Substitutions in a minibinder against a glycosyl hydrolase family 38 beta sandwich domain

The starting design was a helical minibinder of 75 residues, modelled with its third helix lying across the strands and loops of its target, a glycosyl hydrolases family 38 C-terminal beta sandwich domain-containing protein from a Chloroflexota bacterium. All structures and binding effects described here were predicted by computation, not measured.

Target sequence: MSLVLCSSAHVVVDTIKQAEDGNGLIVRMYEAYGQRGPVTLAFARPIRRAILCNLIEENGEDLRTEGKSLTLSLTPYQLRSLRVELL

Starting design: MLRRILRRLARNPEVRRVLSAGARGPARRAALLLRVLDRDYRPDLRRAYREVRKRGANTDAEAFAELVRLLREAQ

The two are predicted to dock like this:
Amino acid sequence: MSLVLCSSAHVVVDTIKQAEDGNGLIVRMYEAYGQRGPVTLAFARPIRRAILCNLIEENGEDLRTEGKSLTLSLTPYQLRSLRVELL
Amino acid sequence: MLRRILRRLARNPEVRRVLSAGARGPARRAALLLRVLDRDYRPDLRRAYREVRKRGANTDAEAFAELVRLLREAQ
């Protein structure tokens, strides 16, 4: 399993698992300290596609990626789920 | 249908522990509960999530908060 590095001390990457439909990884994270702001996740391999999804893994908005990294914003105590396809 | 699903989930010892124990903060509790449900009760989770969204929960946070409330009522 590829390592995911998180740029923010106030964000916990809780779950990294294979998506239920076999398409990509599901990454779940939450903001733990009541803070707001951007977080960058860095993966061990280049990102082909990153998508915000809901908690039952249904796809929503695509996220912009740069090589092995993506950035998103979290609000206080927010739980976010992503689908990430690596090259 | 939702009531039956909720009663089944609420009887699971791990679910009951997460709901009643002092997990730190609501986000951590949500993450722990979701991990249990996703691992062991995926079809029930999907069905319950869709039902609470139909009832007016417009975000994951709202849907999950409503699910937790309903699970506590079902205990």
């Amino acid at each position: 399993m590829s390592l995911v590095l998180c740029s923010s001390a106030h964000v916990v990457v809780d779950t990294i698992k294979q998506a239920e439909d076999g398409n990509g990884l599901i990454v779940r994270m939450y903001e733990a300290y009541g803070q707001r702001g951007p977080v960058t996740l860095a993966f061990a391999r280049p990102i082909r596609r990153a998508i915000l999804c809901n908690l039952i893994e249904e796809n929503g908005e695509d996220l912009r990626t740069e090589g092995k990294s993506l950035t998103l914003s979290l609000t206080p105590y927010q739980l976010r789920s992503l689908r990430v396809e690596l090259l | 249908m939702l009531r039956r699903i909720l009663r089944r989930l609420a009887r699971n010892p791990e679910v009951r522990r997460v709901l009643s124990a002092g997990a730190r903060g609501p986000a951590r509790r949500a993450a722990l509960l979701l991990r249990v449900l996703d691992r062991d009760y995926r079809p029930d989770l999907r069905r319950a999530y869709r039902e609470v969204r139909k009832r007016g929960a417009n975000t994951d946070a709202e849907a999950f908060a409503e699910l937790v409330r309903l699970l506590r009522e079902a205990q």

The beginning of helix 3 rested on target Tyr30 and Tyr77, and its middle formed salt bridges with target Asp14, Lys17 and Arg28. Its far end, together with part of helix 4, covered the target loop from Asn54 to Glu58. Each step was made on the best design so far and compared with it.

Step 1 introduced p.Leu34Tyr in helix 3, where the leucine packed against target Arg28 and Leu55. The predicted verdict was an impaired binder. The tyrosine kept both neighbours and hydrogen bonded to the Leu55 backbone, but binder Leu45 lost contact with Leu55. The larger, more polar side chain may have disturbed the packing around that target residue.

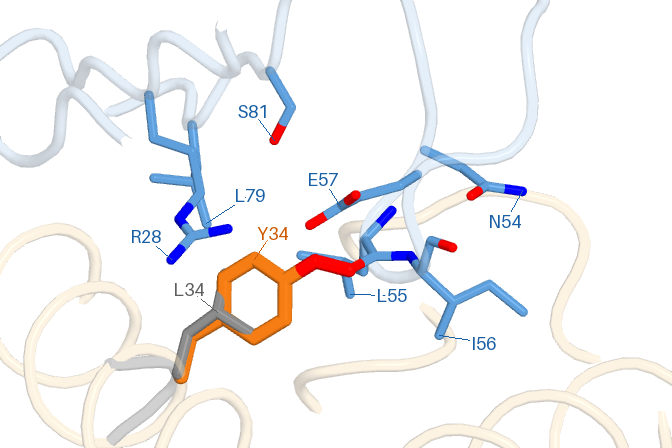
The p.Leu34Tyr substitution near target Arg28 and Leu55, with the old side chain gray, the new one orange and target residues blue. In every panel, a dashed line is a polar contact in that particular model; the text goes by what most predictions agree on, which may be fewer bonds.

Step 2 combined p.Ser20Arg + p.Gly22Asp + p.Arg28Glu + p.Arg35Glu. Binder Ser20 and Gly22 had no steady target contact, binder Arg28 lay against target Tyr30, and Arg35 paired with target Asp14. Predicted binding was diminished. Glu28 still touched Tyr30, but the salt bridge at position 35 disappeared. Placing an acid opposite Asp14 was a plausible cause, although it was not tested alone.

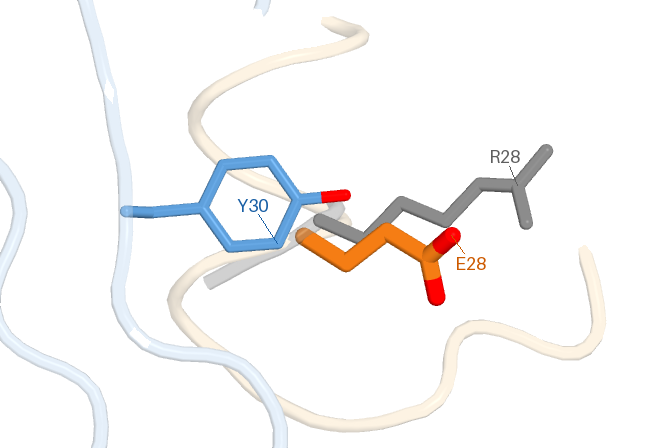
Binder p.Arg28Glu beside target Tyr30.

Step 3 made p.Arg46Tyr, replacing an arginine that packed on target Ile56 and hydrogen bonded to its backbone. This binder was predicted to underperform the best design so far by a wide margin. It could not be placed reliably on the target. A rigid, neutral ring was presumably a poor replacement for a flexible, positive side chain beside this acidic loop.

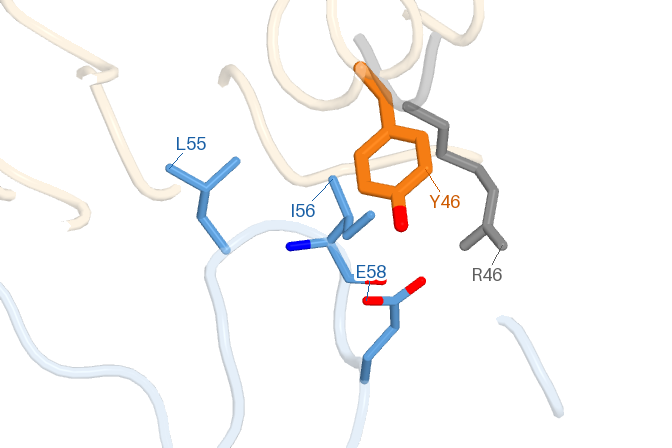
The p.Arg46Tyr variant overlaid on the earlier pose, near target Leu55, Ile56 and Glu58.

Step 4 tested p.Asp38Ser at the aspartate that formed salt bridges with target Lys17 and Arg28. The variant was classed as affinity-lowering in the prediction. Serine only grazed Arg28, which suggested that this basic patch needed a negative partner. A new salt bridge from binder Arg42 to target Glu20 did not compensate.

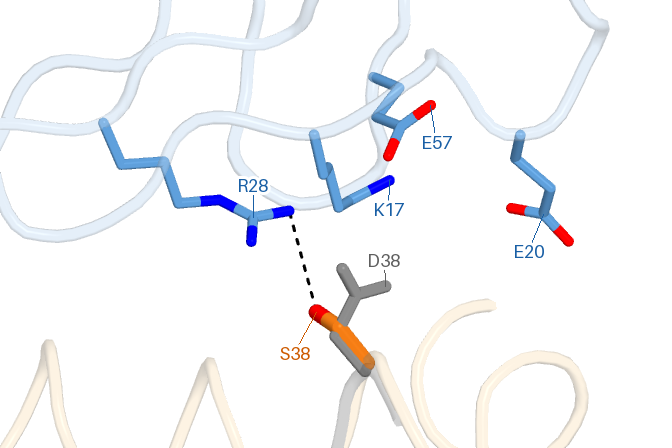
The p.Asp38Ser substitution among target Lys17, Glu20, Arg28 and Glu57.

Step 5 combined p.Gly25Thr + p.Leu33Phe + p.Tyr49Gln + p.Asn58Ser. Of the original residues, only Tyr49 steadily touched the target, at Asn54, Leu55 and Ile56. The modelled hold on the target became much looser, and no dependable pose emerged. Losing the aromatic cover over that loop may have contributed, but the other substitutions could have disturbed the binder's own fold.

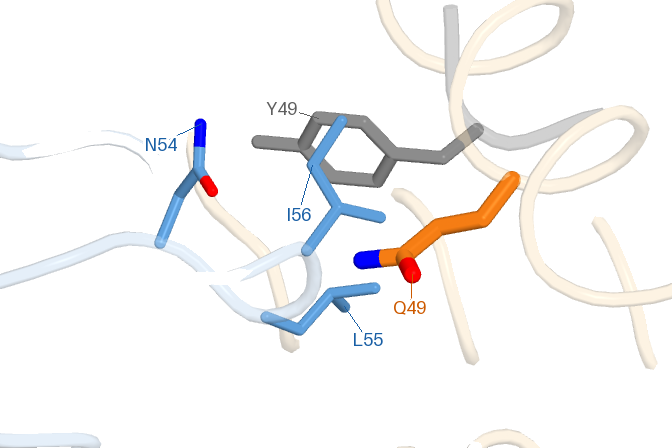
The p.Tyr49Gln substitution overlaid on the earlier pose, beside target Asn54, Leu55 and Ile56.

Step 6 combined p.Ala27Pro + p.Arg28Ala + p.Leu34Phe + p.Arg42Asn. Binder Ala27 and Arg28 had touched target Tyr30, with Ala27 also on Tyr77; Leu34 had met target Arg28 and Leu55; and Arg42 had reached target Glu20, Ile56 and Glu57. The computed result was an impaired binder. The pose shifted, and Phe34 spread onto target Asp14, Met29, Tyr30 and Leu79. Positions 28 and 42 lost contact, and the salt bridge to Asp14 broke, so the broader packing apparently did not offset the losses.

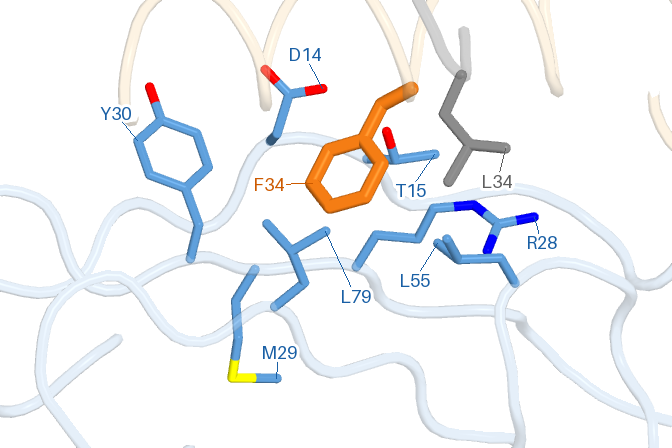
Binder p.Leu34Phe among target Asp14, Arg28, Tyr30, Leu55 and Leu79.

Step 7 combined p.Arg28Tyr + p.Ala31Leu + p.Arg42Ile + p.Phe64Tyr. Along with the same two arginines, it replaced Ala31, which sat against target Asp14 and Tyr30, and Phe64, which touched target Leu55. Predicted binding was greatly diminished, with no trustworthy pose. Crowding at position 31 and loss of the charge at 42 were possible causes that could not be separated.

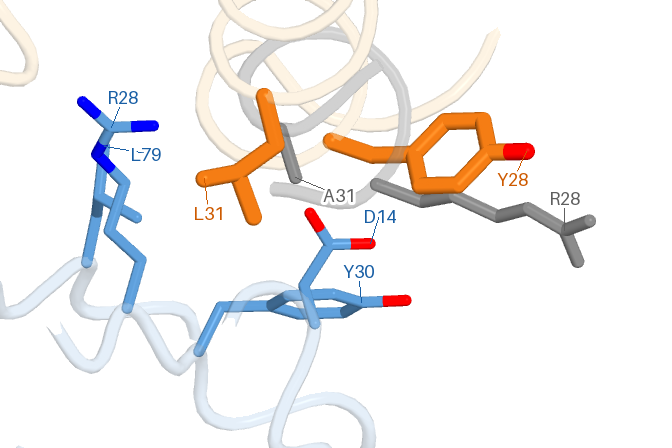
Binder p.Ala31Leu and p.Arg28Tyr near target Asp14, Arg28, Tyr30 and Leu79.

Step 8 combined p.Ala27Gly + p.Leu34Ile + p.Asp38Glu + p.Leu45Asn. Ala27 had packed on target Tyr30 and Tyr77, both leucines on target Leu55, and Asp38 had bridged target Lys17 and Arg28. This binder was expected to underperform the best design so far. Gly27 traded its packing for a backbone hydrogen bond to Tyr77, Ile34 kept its neighbours, and Asn45 lost contact. Glu38 retained only the Arg28 bridge and lay near target Glu20 and Glu57, so charge repulsion may have added to the lost packing.

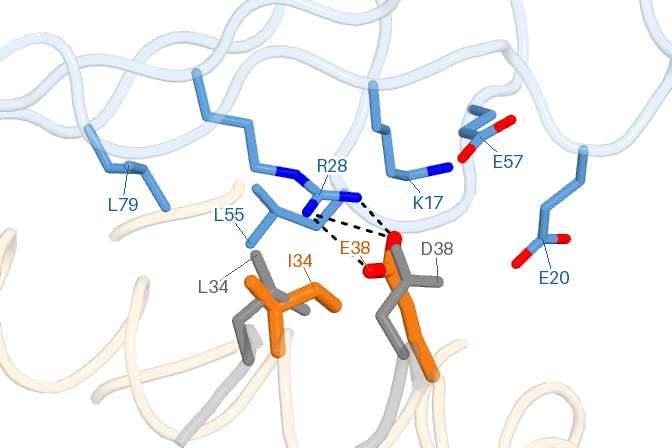
Binder p.Asp38Glu and p.Leu34Ile near target Lys17, Glu20, Arg28, Leu55 and Glu57.

Step 9 made p.Tyr49Trp at the ring covering target Asn54, Leu55 and Ile56. The variant was predicted to be affinity-lowering. Tryptophan touched the same residues, so the contacts did not explain the decline.

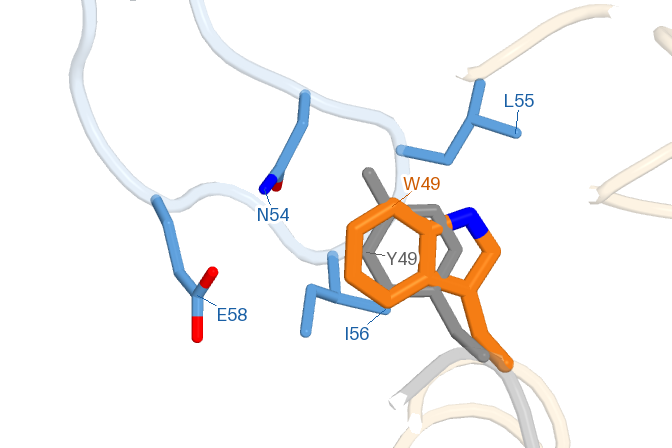
The p.Tyr49Trp substitution against target Asn54, Leu55 and Ile56.

Step 10 combined p.Arg28Phe + p.Arg46Val + p.Tyr49Met + p.Arg50Val. Binder Arg28 had touched target Tyr30, the others all packed on target Ile56, and Arg50 also paired with target Glu58. The predicted hold was far looser, and the model found no reliable placement. Much of the grip on the Ile56 loop had been altered at once, which probably mattered, though no single substitution could be blamed.

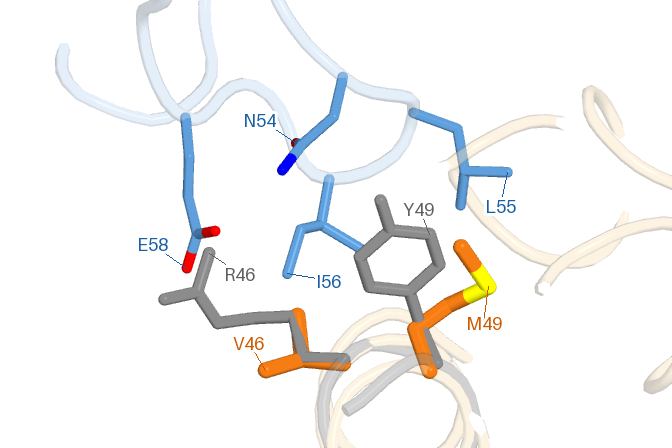
The p.Tyr49Met and p.Arg46Val substitutions overlaid on the earlier pose, near target Asn54, Leu55, Ile56 and Glu58.

Step 11 introduced p.Leu45Tyr where the leucine touched target Leu55. The prediction indicated a roughly equivalent binder. Tyr45 hydrogen bonded to the Leu55 backbone and packed on Ile56, while binder Tyr49 lost contact with target Asn54. Gains and losses seemed to balance, and the starting design was kept.

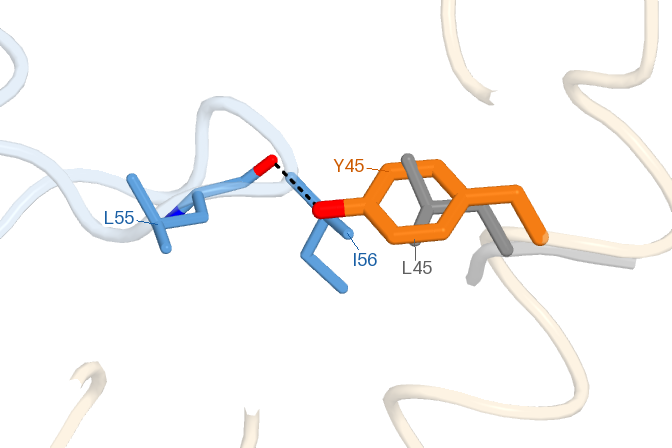
The p.Leu45Tyr substitution beside target Leu55 and Ile56.

Step 12 made p.Ala61Asn in helix 4, at an alanine with no steady target contact. Predicted binding was greatly enhanced. Asn61 hydrogen bonded to the backbone of target Tyr77 and Leu79 and packed against Gln78 and Leu79, and binder Ala30 also came to touch Leu79. An amide can both donate and accept hydrogen bonds, which probably let it anchor helix 4 to this stretch of backbone. The substitution was carried forward.

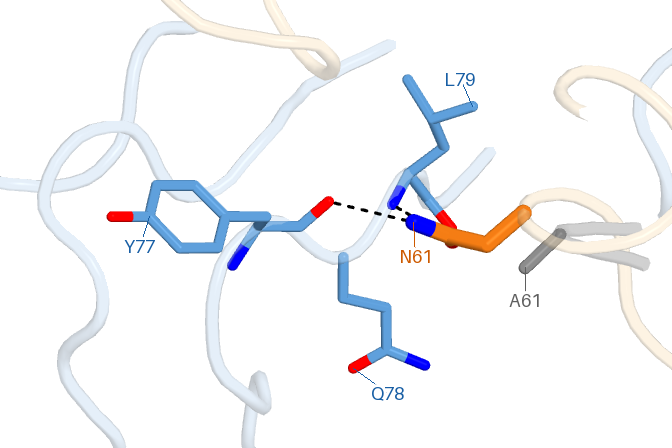
The p.Ala61Asn substitution beside target Tyr77, Gln78 and Leu79.

Step 13 tested p.Asn58Arg at a binder loop residue that made no lasting contact with the target. This binder approximately matched the best design so far in the prediction. The arginine also stayed clear of the target, consistent with the lack of effect, and was not retained.

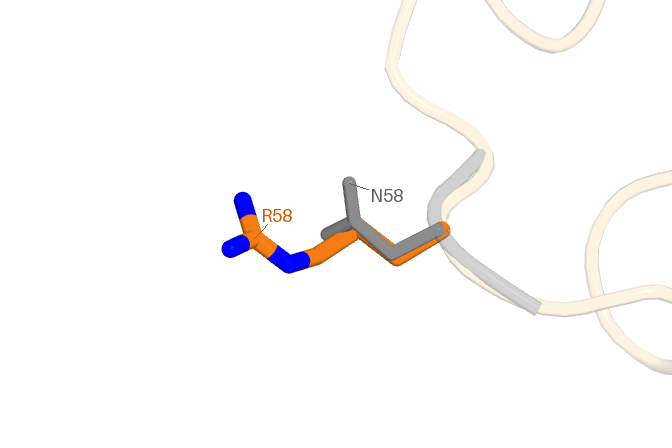
Binder p.Asn58Arg, with no target residue close enough to be drawn.

Step 14 introduced p.Ala30Tyr at the binder alanine now touching target Leu79. The variant was computed to be affinity-enhancing. The tyrosine also packed on Leu79, and binder Pro26 gained contact with target Tyr77, although binder Arg42 stopped packing on target Glu57. The ring probably covered the hydrophobic leucine more fully than a methyl group could. This variant became the best design so far.

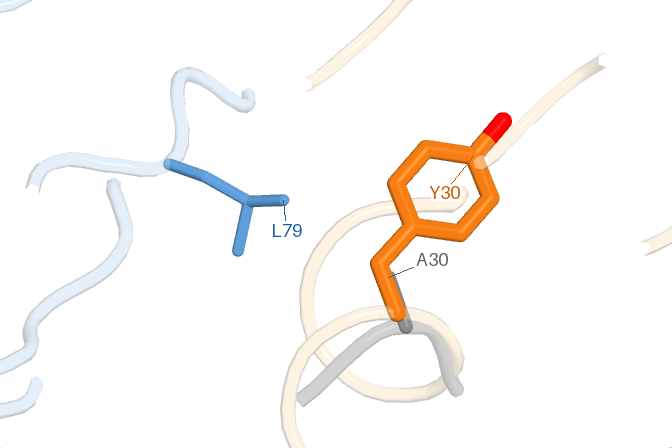
Binder p.Ala30Tyr against target Leu79.

Step 15 made p.Arg46Lys at the arginine that packed on target Ile56 and bonded to its backbone. The modelled hold stayed about as it was. Lysine kept the packing and exchanged the hydrogen bond for a salt bridge with target Glu20. Unlike tyrosine, it preserved flexibility and positive charge, which may explain why it was tolerated. The best design so far was unchanged.

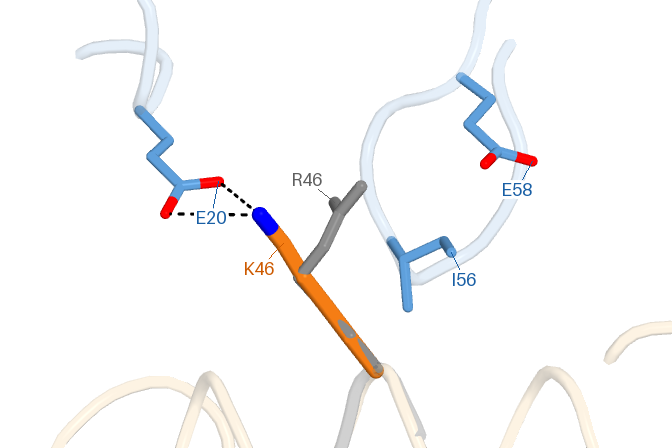
The p.Arg46Lys substitution near target Glu20, Ile56 and Glu58.

Step 16 combined p.Leu6Ala + p.Arg46Lys + p.Val52Ile + p.Phe64Met. Leu6 and Val52 had no steady target contact, Arg46 engaged target Ile56, and Phe64 touched target Leu55. The predicted verdict was an improved binder. Lys46 again paired with Glu20, Met64 stayed on Leu55, and binder Arg42 gained packing on target Ile56 and Glu57. Since the lysine alone had been neutral, the gain probably involved the other substitutions, perhaps through subtle repacking of the helices. All four were carried forward.

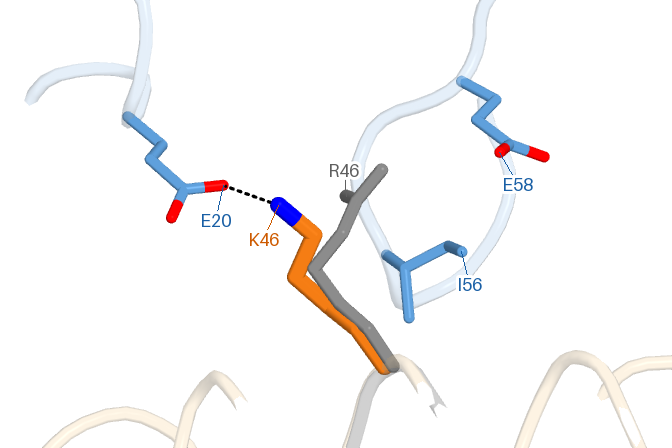
Binder p.Arg46Lys, from the combined variant, near target Glu20, Ile56 and Glu58.

Step 17 combined p.Gly25Ala + p.Leu34Phe + p.Arg42Lys + p.Asp60Tyr. Gly25 had brushed target Tyr77, and Leu34 had packed on target Arg28, Leu55 and Leu79. Arg42 had bridged target Glu20 and Glu57 and bonded to the Ile56 backbone, while Asp60 had bonded to the backbone of target Leu55. Predicted binding was sharply diminished. Ala25 packed on Tyr77 and Tyr60 reached target Leu79, Arg80 and Ser81, but both backbone hydrogen bonds vanished, as did the Glu57 bridge and that between binder Asp38 and target Lys17. The added packing apparently could not replace this polar network.

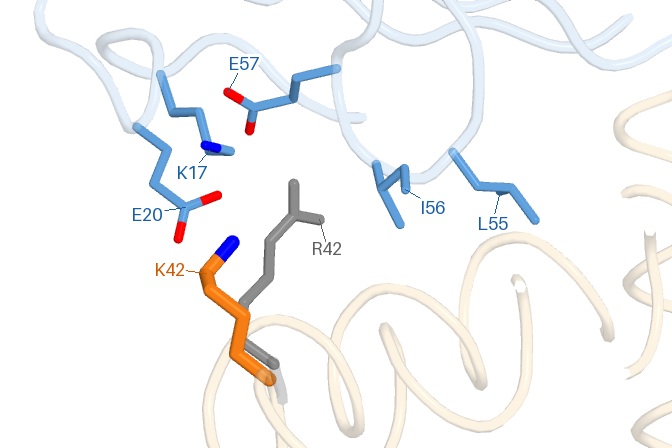
Binder p.Arg42Lys near target Lys17, Glu20, Ile56 and Glu57.

The best design overall came from step 16 and carried p.Leu6Ala + p.Ala30Tyr + p.Arg46Lys + p.Val52Ile + p.Ala61Asn + p.Phe64Met. It was predicted to bind far better than the starting design, with a confidently modelled interface.

Final design: MLRRIARRLARNPEVRRVLSAGARGPARRYALLLRVLDRDYRPDLKRAYREIRKRGANTDNEAMAELVRLLREAQ

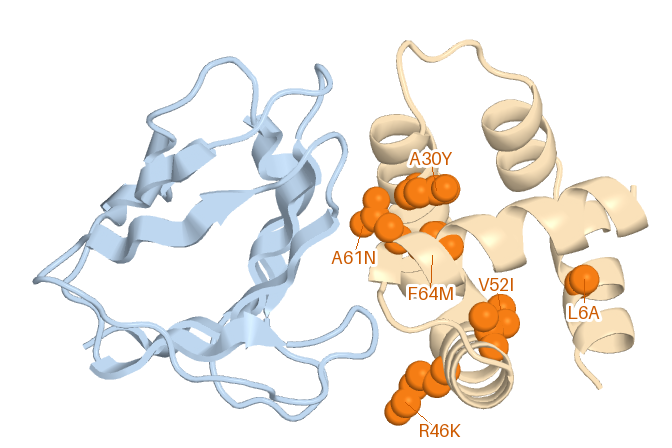
The whole final complex, with the target pale blue, the binder pale orange and side chains that differ from the start shown as orange spheres.

For this target, the predictions favored hydrophobic cover of Leu55, Ile56 and Leu79, secured by hydrogen bonds to the target backbone. The clearest gains came from asparagine at binder position 61 and tyrosine at 30. Leucine was preferred at 34 and tyrosine at 49, while 45 accepted leucine or tyrosine. The charged positions called for aspartate at 38, facing target Lys17 and Arg28, and arginine or lysine at 46. Evidence from combined substitutions alone also supported keeping Arg35, Arg42, Arg50 and Asp60, along with small alanines at 27 and 31. The predictions argued against aromatic rings at 34 or 46, a larger ring at 49, removal of the charge at 38, and trading the salt bridges and backbone hydrogen bonds for added bulk.